Fitting a minibinder to a mycobacterial mannosidase family protein

A tyrosine sits on a strand of the target, between a methionine and a valine contributed by other strands. Its ring offers a broad surface for packing, and its hydroxyl can hydrogen bond. It belongs to an alpha-1,2-mannosidase family domain protein from Mycobacterium, and our binder is an 81-residue miniprotein. Nothing here was measured: every structure and every effect on binding comes from a prediction.

Target sequence: MTVNVPRPIVTIAPGTTGTVTLDAQRMIDGAGDYTITGMSTAGGITVAPVSGRFANDGSASVNVAITVSQAVPEEYYLVYLTTTVGESNRSSVVLVVVMDMESYG

Starting binder: GKTKINFRKEYDLDDDVDLSSSDELRLKIVEDLQEALRKAMKELKKKKGKLPRLVSQDFVETVDDGVLTVEMEMVFEDDDN

A model of the two together, with the target as the first chain:
Amino acid sequence: MTVNVPRPIVTIAPGTTGTVTLDAQRMIDGAGDYTITGMSTAGGITVAPVSGRFANDGSASVNVAITVSQAVPEEYYLVYLTTTVGESNRSSVVLVVVMDMESYG
Amino acid sequence: GKTKINFRKEYDLDDDVDLSSSDELRLKIVEDLQEALRKAMKELKKKKGKLPRLVSQDFVETVDDGVLTVEMEMVFEDDDN
Repeated sequence: MTVNVPRPIVTIAPGTTGTVTLDAQRMIDGAGDYTITGMSTAGGITVAPVSGRFANDGSASVNVAITVSQAVPEEYYLVYLTTTVGESNRSSVVLVVVMDMESYG
Repeated sequence: GKTKINFRKEYDLDDDVDLSSSDELRLKIVEDLQEALRKAMKELKKKKGKLPRLVSQDFVETVDDGVLTVEMEMVFEDDDN
């Protein structure tokens, strides 16, 4: 299995939820059930677990929600994502840029 | 120009540790990666006088003979004015 993150840098305002897309491809097997989980060192950054099923051609394009609480400082954070299907897993890393975009001039 | 910063670390996988189920190992990996990012940002800010912009990053994870190798490359925009 391969997992690609086409846009591995995402900007998320404190108190909001952003998304990142993972494009996964199984090499030999077709359909199958996957799970995606994630973690960060920041206590206020959480990743919603995702479950789904690969298409018959072994492909999946999955949006993963990342929530940043209001209290998280404006900084760069790494989110470690794990995609699992059967006994296979693959890790990916997303850079989360936490920035308050509330005011435009 | 651009500045590239690389991270590489090996983690021993013992008989009782499975990557798919081990939050402790994953937390240690993300802590090490986050510290590498923080250190790189601090050094570039000190050298340039302002926070650098991260423009890309690549991440590779491989397992061989019970050893997990994690590599990450970060590319920062180099503003030398």

That tyrosine is Tyr80. The binder's first helix runs across the target's Met39, Tyr80, Leu78 and Tyr76, while its second strand lies along the target's Ser91 to Val93. All swaps are in the binder, and each variant is compared with the parent sequence, meaning the best design so far.

Problem. What happens with D23I and Q34F in the helix, plus E61D in the second strand?

Solution. Predicted binding is far weaker. In the parent sequence, Asp23 rests on the target's Met39, Gln34 hydrogen bonds to the backbone of target Tyr76 and Leu78, and Glu61 bonds to target Tyr80 and Ser91. The variant cannot be placed reliably, so its contacts are unknown. Phenylalanine cannot replace the glutamine's bonds and aspartate has less reach than glutamate, so either might contribute.

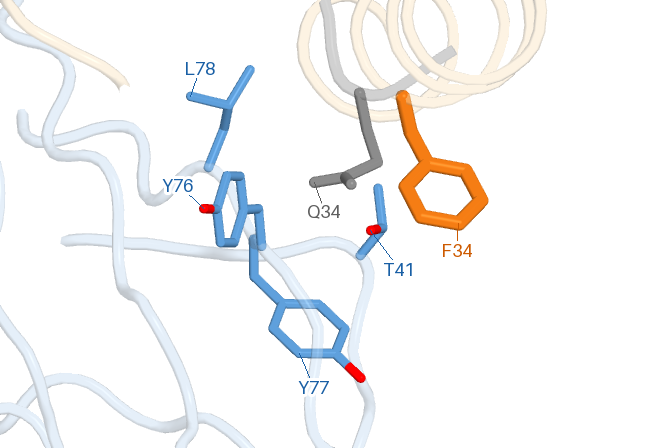
Q34F laid onto the earlier pose near Tyr76, Tyr77 and Leu78, with the old side chain gray, the new one orange and target residues blue. Throughout, dashed lines are the polar contacts of just the one model drawn; the discussion ignores those that don't recur across predictions.

Problem. How does the binder fare with E31S in the helix and Q57L in the second strand?

Solution. Computed binding goes up, and both swaps are kept. Gln57 bonded to the backbone of the target's Val93; leucine instead packs against Val93 and Val94, a plausible fit for these nonpolar neighbors. Ser31 only grazes target Thr41, where glutamate had packed, and the binder's Leu27 now reaches target Met39. The credit cannot be divided between the swaps.

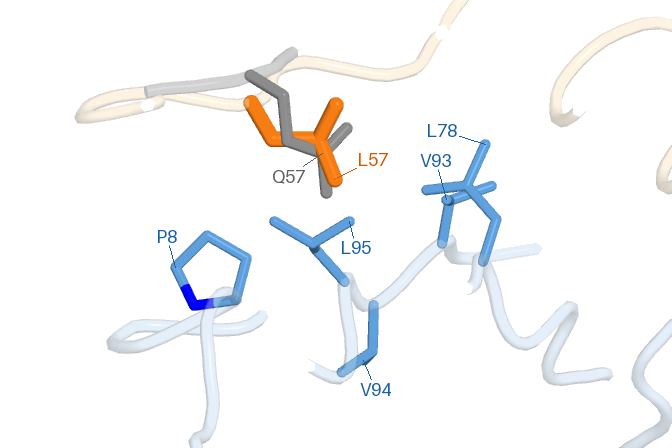
Q57L beside the target's Val93, Val94 and Leu95.

Problem. What about L51K and L54I in the loop before the second strand, with S56G in the strand itself?

Solution. This variant is more likely to bind, by the model, and becomes the parent sequence. Leu51 had no stable partner, whereas lysine lays its long chain against the target's Tyr76. Ile54 keeps the leucine's contact with target Leu95 and adds Tyr76. Position 56 remains at the fringe of target Ile9. Fuller coverage of the tyrosine ring may explain the gain.

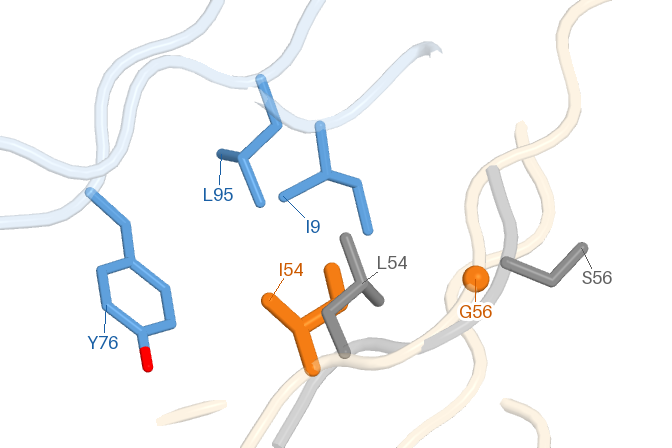
L54I and S56G near the target's Ile9, Tyr76 and Leu95.

Problem. Where do M41V in the helix and F59H in the second strand take us?

Solution. Predicted binding is stronger, and both carry forward. Valine meets the target's Tyr76 as methionine did. Histidine gives up the phenylalanine's contact with target Tyr80 but stays on Ser91, Ser92 and Val93, where a more polar ring may suit the serines. Elsewhere, binder Leu37 reaches target Leu95, binder Lys51 bonds to the backbone of target Glu74, and binder Glu61 packs against Tyr80, so the benefit may be indirect.

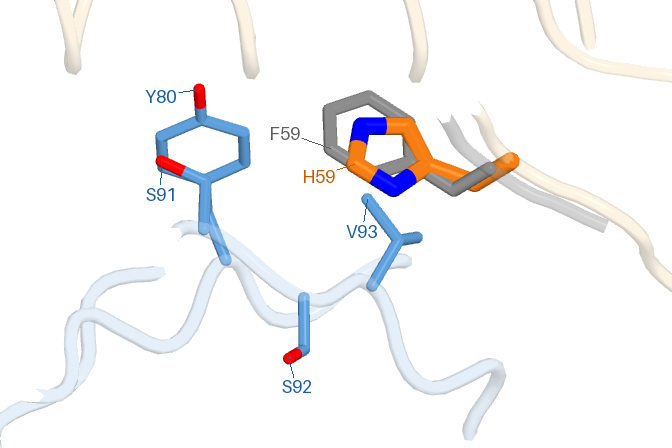
F59H beside the target's Tyr80, Ser91, Ser92 and Val93.

Problem. What follows from V30I and L33M, a helical turn apart?

Solution. Computed binding holds about level, and the parent sequence stays. Methionine settles onto the target's Tyr80 and Val93, which Leu33 only brushed. Ile30 retains target Leu78 and Tyr80 but loses Met39. The altered packing brings no evident advantage.

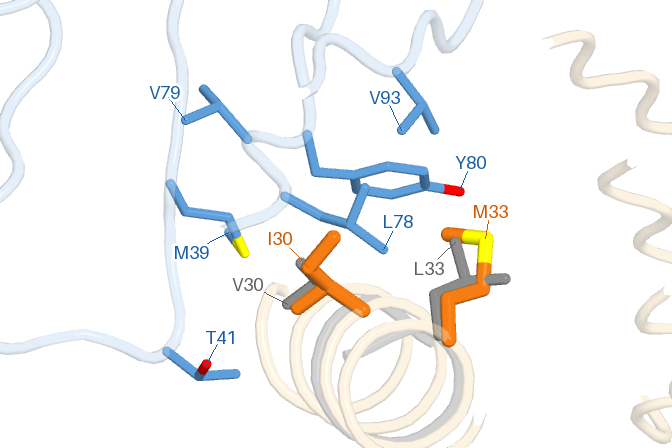
V30I and L33M among the target's Met39, Leu78, Tyr80 and Val93.

Problem. And if the helix takes L33I and V41A?

Solution. The pair is expected to reduce affinity greatly. Ile33 gains packing on the target's Leu78, but alanine scarcely reaches target Tyr76, which valine covered. The helix gains bonds to target Ser91 and Thr41, yet its Gln34 loses the Tyr76 backbone, Ile29 leaves Tyr80 and Val30 leaves Met39. The helix appears to reseat less favorably, through either swap or both.

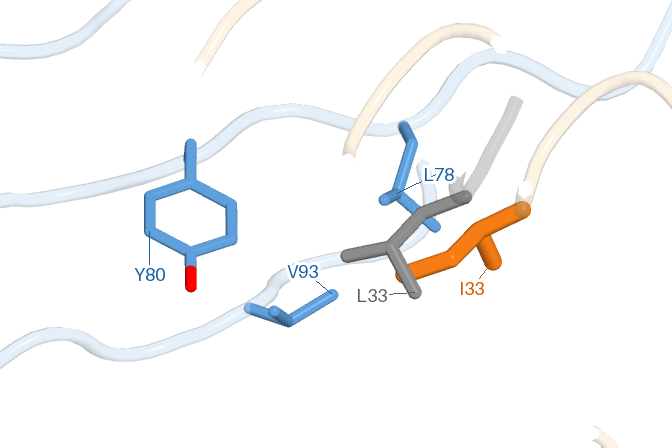
L33I near the target's Leu78, Tyr80 and Val93.

Problem. What do R26L and I29Y in the helix do, joined by M72F in the third strand?

Solution. Computed binding goes down. Leucine keeps the packing of Arg26 on the target's Met39 and Tyr80, but cannot make its hydrogen bond to Thr82. The new rings at 29 and 72 meet only the old partners, target Tyr80 and Leu78 respectively. The binder's second strand also sheds contacts with target Pro8, Ser92 and Tyr80. The missing bond and the added bulk are both suspects.

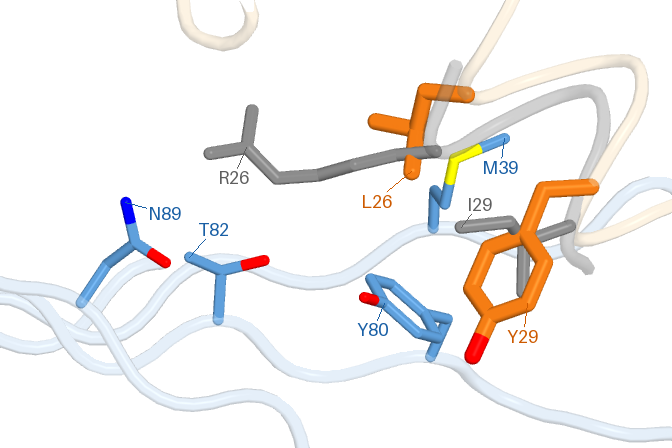
R26L and I29Y near the target's Met39, Tyr80 and Thr82.

Problem. How do the helix swaps D23E and V30I compare with the parent sequence?

Solution. They are expected to leave affinity much as it is, and are not kept. Glutamate, like aspartate, merely skims the target's Met39. Ile30 adds target Thr41 to the valine's partners, Met39, Leu78 and Tyr80, so an extra contact need not help.

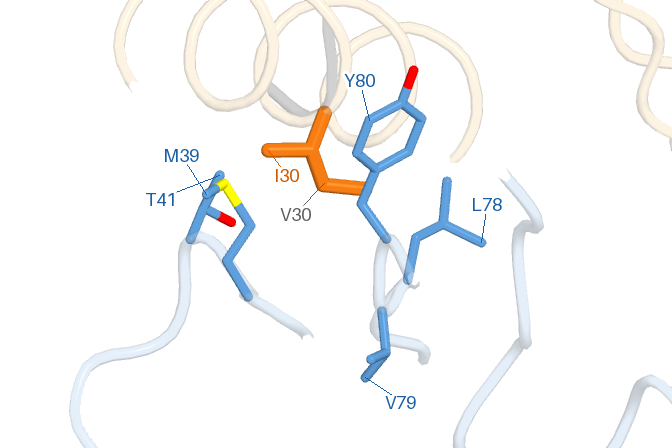
V30I among the target's Met39, Thr41, Leu78 and Tyr80.

Problem. What if D23E, V30I and L33M are combined?

Solution. Predicted binding is essentially unchanged. Glu23 stays peripheral, Ile30 again adds the target's Thr41, and Met33 again closes on target Tyr80 and Val93. These positions seem to tolerate modest changes without rewarding them.

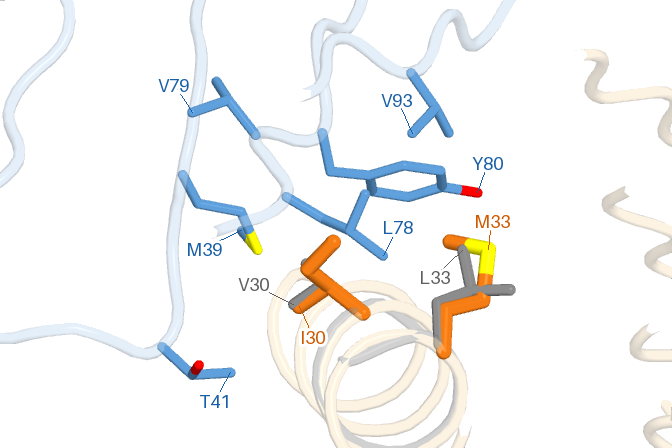
V30I and L33M with the target's Thr41, Tyr80 and Val93.

Problem. What comes of two aromatic swaps in the helix, L27F and L37W?

Solution. By the model, this variant is less likely to bind. Phe27 extends from the target's Met39 to Thr41. However, Leu37 touched target Tyr76, Tyr77, Leu78 and Leu95, and tryptophan keeps only Tyr76 and Leu95. Binder Lys51 also loses its bond to target Glu74. A large flat ring may fit this hollow less well than leucine does.

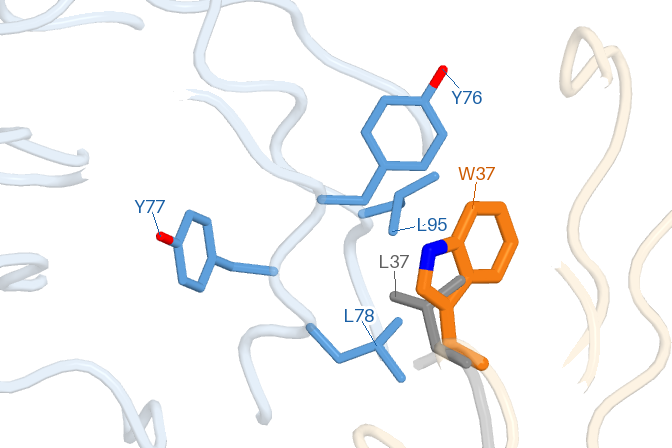
L37W among the target's Tyr76, Tyr77, Leu78 and Leu95.

Problem. How does the second strand respond to V55F and E61L?

Solution. Computed binding goes down sharply. Phenylalanine, like valine, makes only glancing contact with the target's Ile9. Leu61 still packs on target Tyr80 but cannot hydrogen bond to it as glutamate did. Binder His59 gains a bond to the backbone of target Val93 while leaving Ser91. Removing the carboxylate is a plausible cause, though not an isolated one.

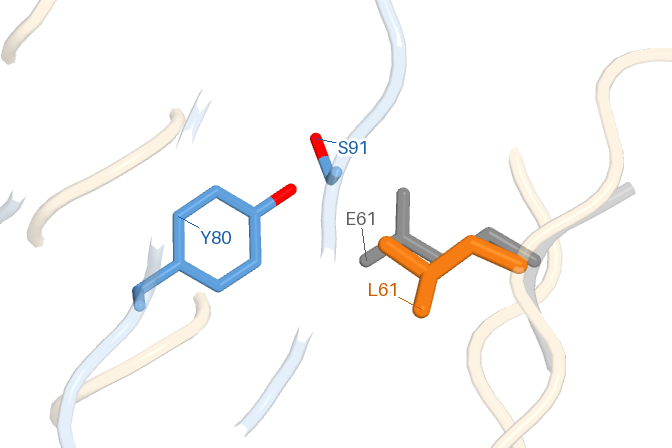
E61L beside the target's Tyr80 and Ser91.

Problem. What is the effect of S31F in the helix with I54K in the loop?

Solution. Predicted binding is much weaker. Phe31 rests on the target's Thr41, which serine hardly reached, but Lys54 finds no lasting partner where isoleucine bridged target Tyr76 and Leu95. Binder Lys51 loses target Glu74 and Tyr76, and a new salt bridge from binder Lys45 to target Glu75 does not make up the loss. A charge in this nonpolar spot probably unsettles the loop.

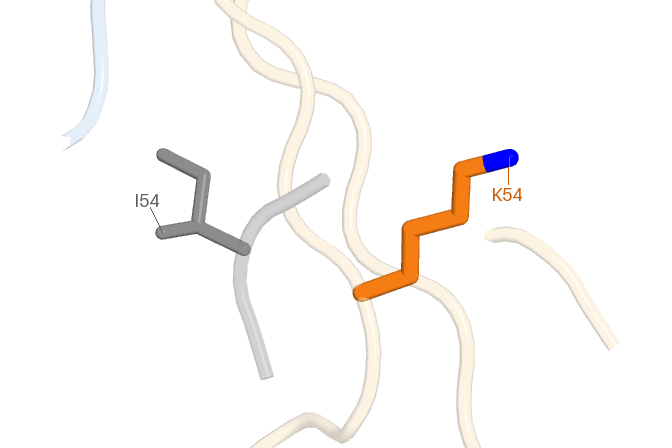
I54K, with the old binder laid onto the new pose and no target residue close enough to draw.

Problem. What happens when L57Q and E61L share the second strand?

Solution. This variant is far less likely to bind, by the model. Leu57 spanned the target's Pro8, Ile9, Val93, Val94 and Leu95; glutamine packs only on Ile9 and regains its bond to the Val93 backbone. Leu61 loses the bond to target Tyr80 and hardly meets the ring. Because E61L appeared in another large drop, we cannot assign this one to position 57.

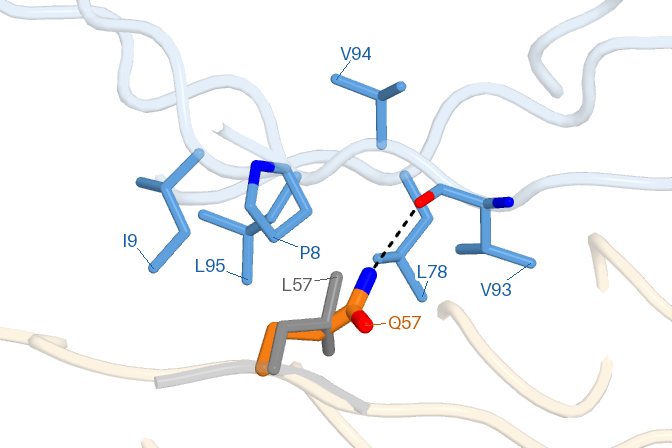
L57Q near the target's Pro8, Ile9, Val93, Val94 and Leu95.

Problem. Suppose V30I and L33M in the helix accompany V55I in the second strand?

Solution. Computed binding barely moves. Ile30 has the same partners as valine, Met33 again reaches the target's Tyr80 and Val93, and position 55 stays on the edge of target Ile9. The parent sequence stands.

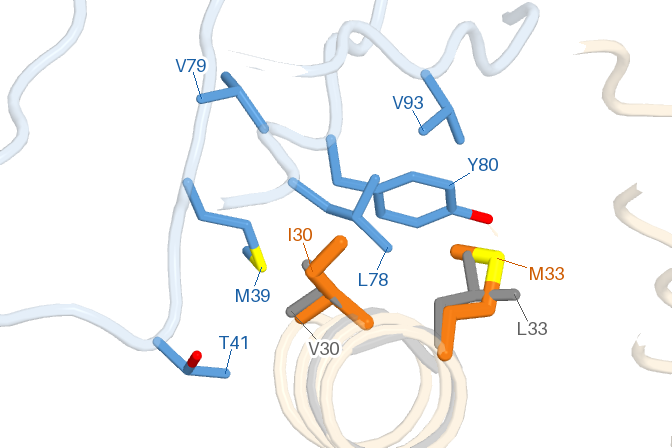
V30I and L33M against the target's Leu78, Tyr80 and Val93.

Problem. What of L37F in the helix, E61Q in the second strand and F76Y in the third?

Solution. Together they are expected to reduce affinity steeply. Phe37, like tryptophan, loses the target's Tyr77 and Leu78. Gln61 keeps the hydrogen bond to target Tyr80 but lacks the glutamate's packing and charge, so that bond alone does not secure the outcome. The binder's own residue 76 goes from grazing the target's Tyr76 to having no consistent contact. Any of the three could contribute.

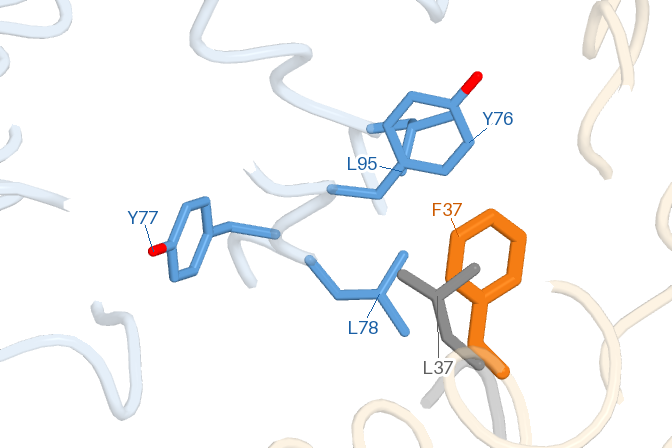
L37F among the target's Tyr76, Tyr77, Leu78 and Leu95.

Problem. How do I54L in the loop and E61K in the second strand play out?

Solution. Predicted binding is weaker. Leu54 keeps the target's Leu95 but trades Tyr76 for Ile9, and binder Lys51 loses its bond to target Glu74. Lys61 reverses the charge and leaves target Tyr80 for Asn89 and Ser91. Each tyrosine thus loses a partner, which may account for the decline.

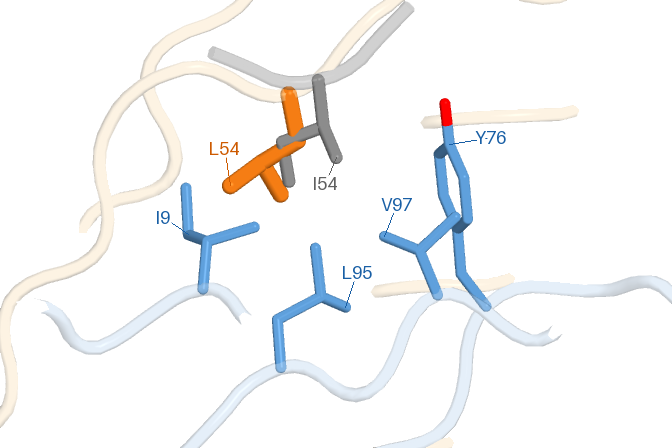
I54L near the target's Ile9, Tyr76 and Leu95.

The best design carries E31S, M41V, L51K, L54I, S56G, Q57L and F59H. Its modelled interface is confident, and its predicted binding is far stronger than at the start.

Best binder: GKTKINFRKEYDLDDDVDLSSSDELRLKIVSDLQEALRKAVKELKKKKGKKPRIVGLDHVETVDDGVLTVEMEMVFEDDDN

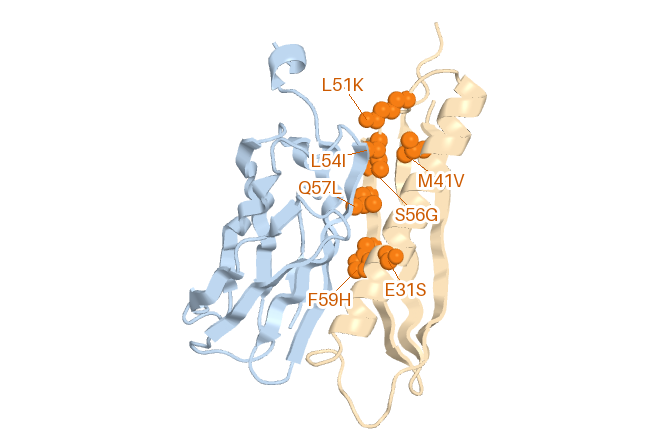
The whole complex, with the target pale blue, the binder pale orange and the changed side chains as orange spheres.

What does this target want? Although swaps always came in groups, the predictions favor covering both its Tyr76 and its Tyr80. Around Tyr76 and Leu95, they favor aliphatic binder residues: leucine at 37, valine at 41 and isoleucine at 54, with Lys51 alongside. Leucine at 57 covers the target's nonpolar patch around Val93, and histidine at 59 lies by its serines.

Near Tyr80, they favor compact nonpolar residues at binder positions 29 and 30. The polar anchors to keep are the binder's Arg26 for target Thr82, Gln34 for the target backbone, and Glu61 for Tyr80. Conservative changes at 23, 30 and 55, or methionine at 33, make little computed difference. The predictions counsel against rings at 37, alanine at 41, lysine at 54, and every tested replacement of Glu61.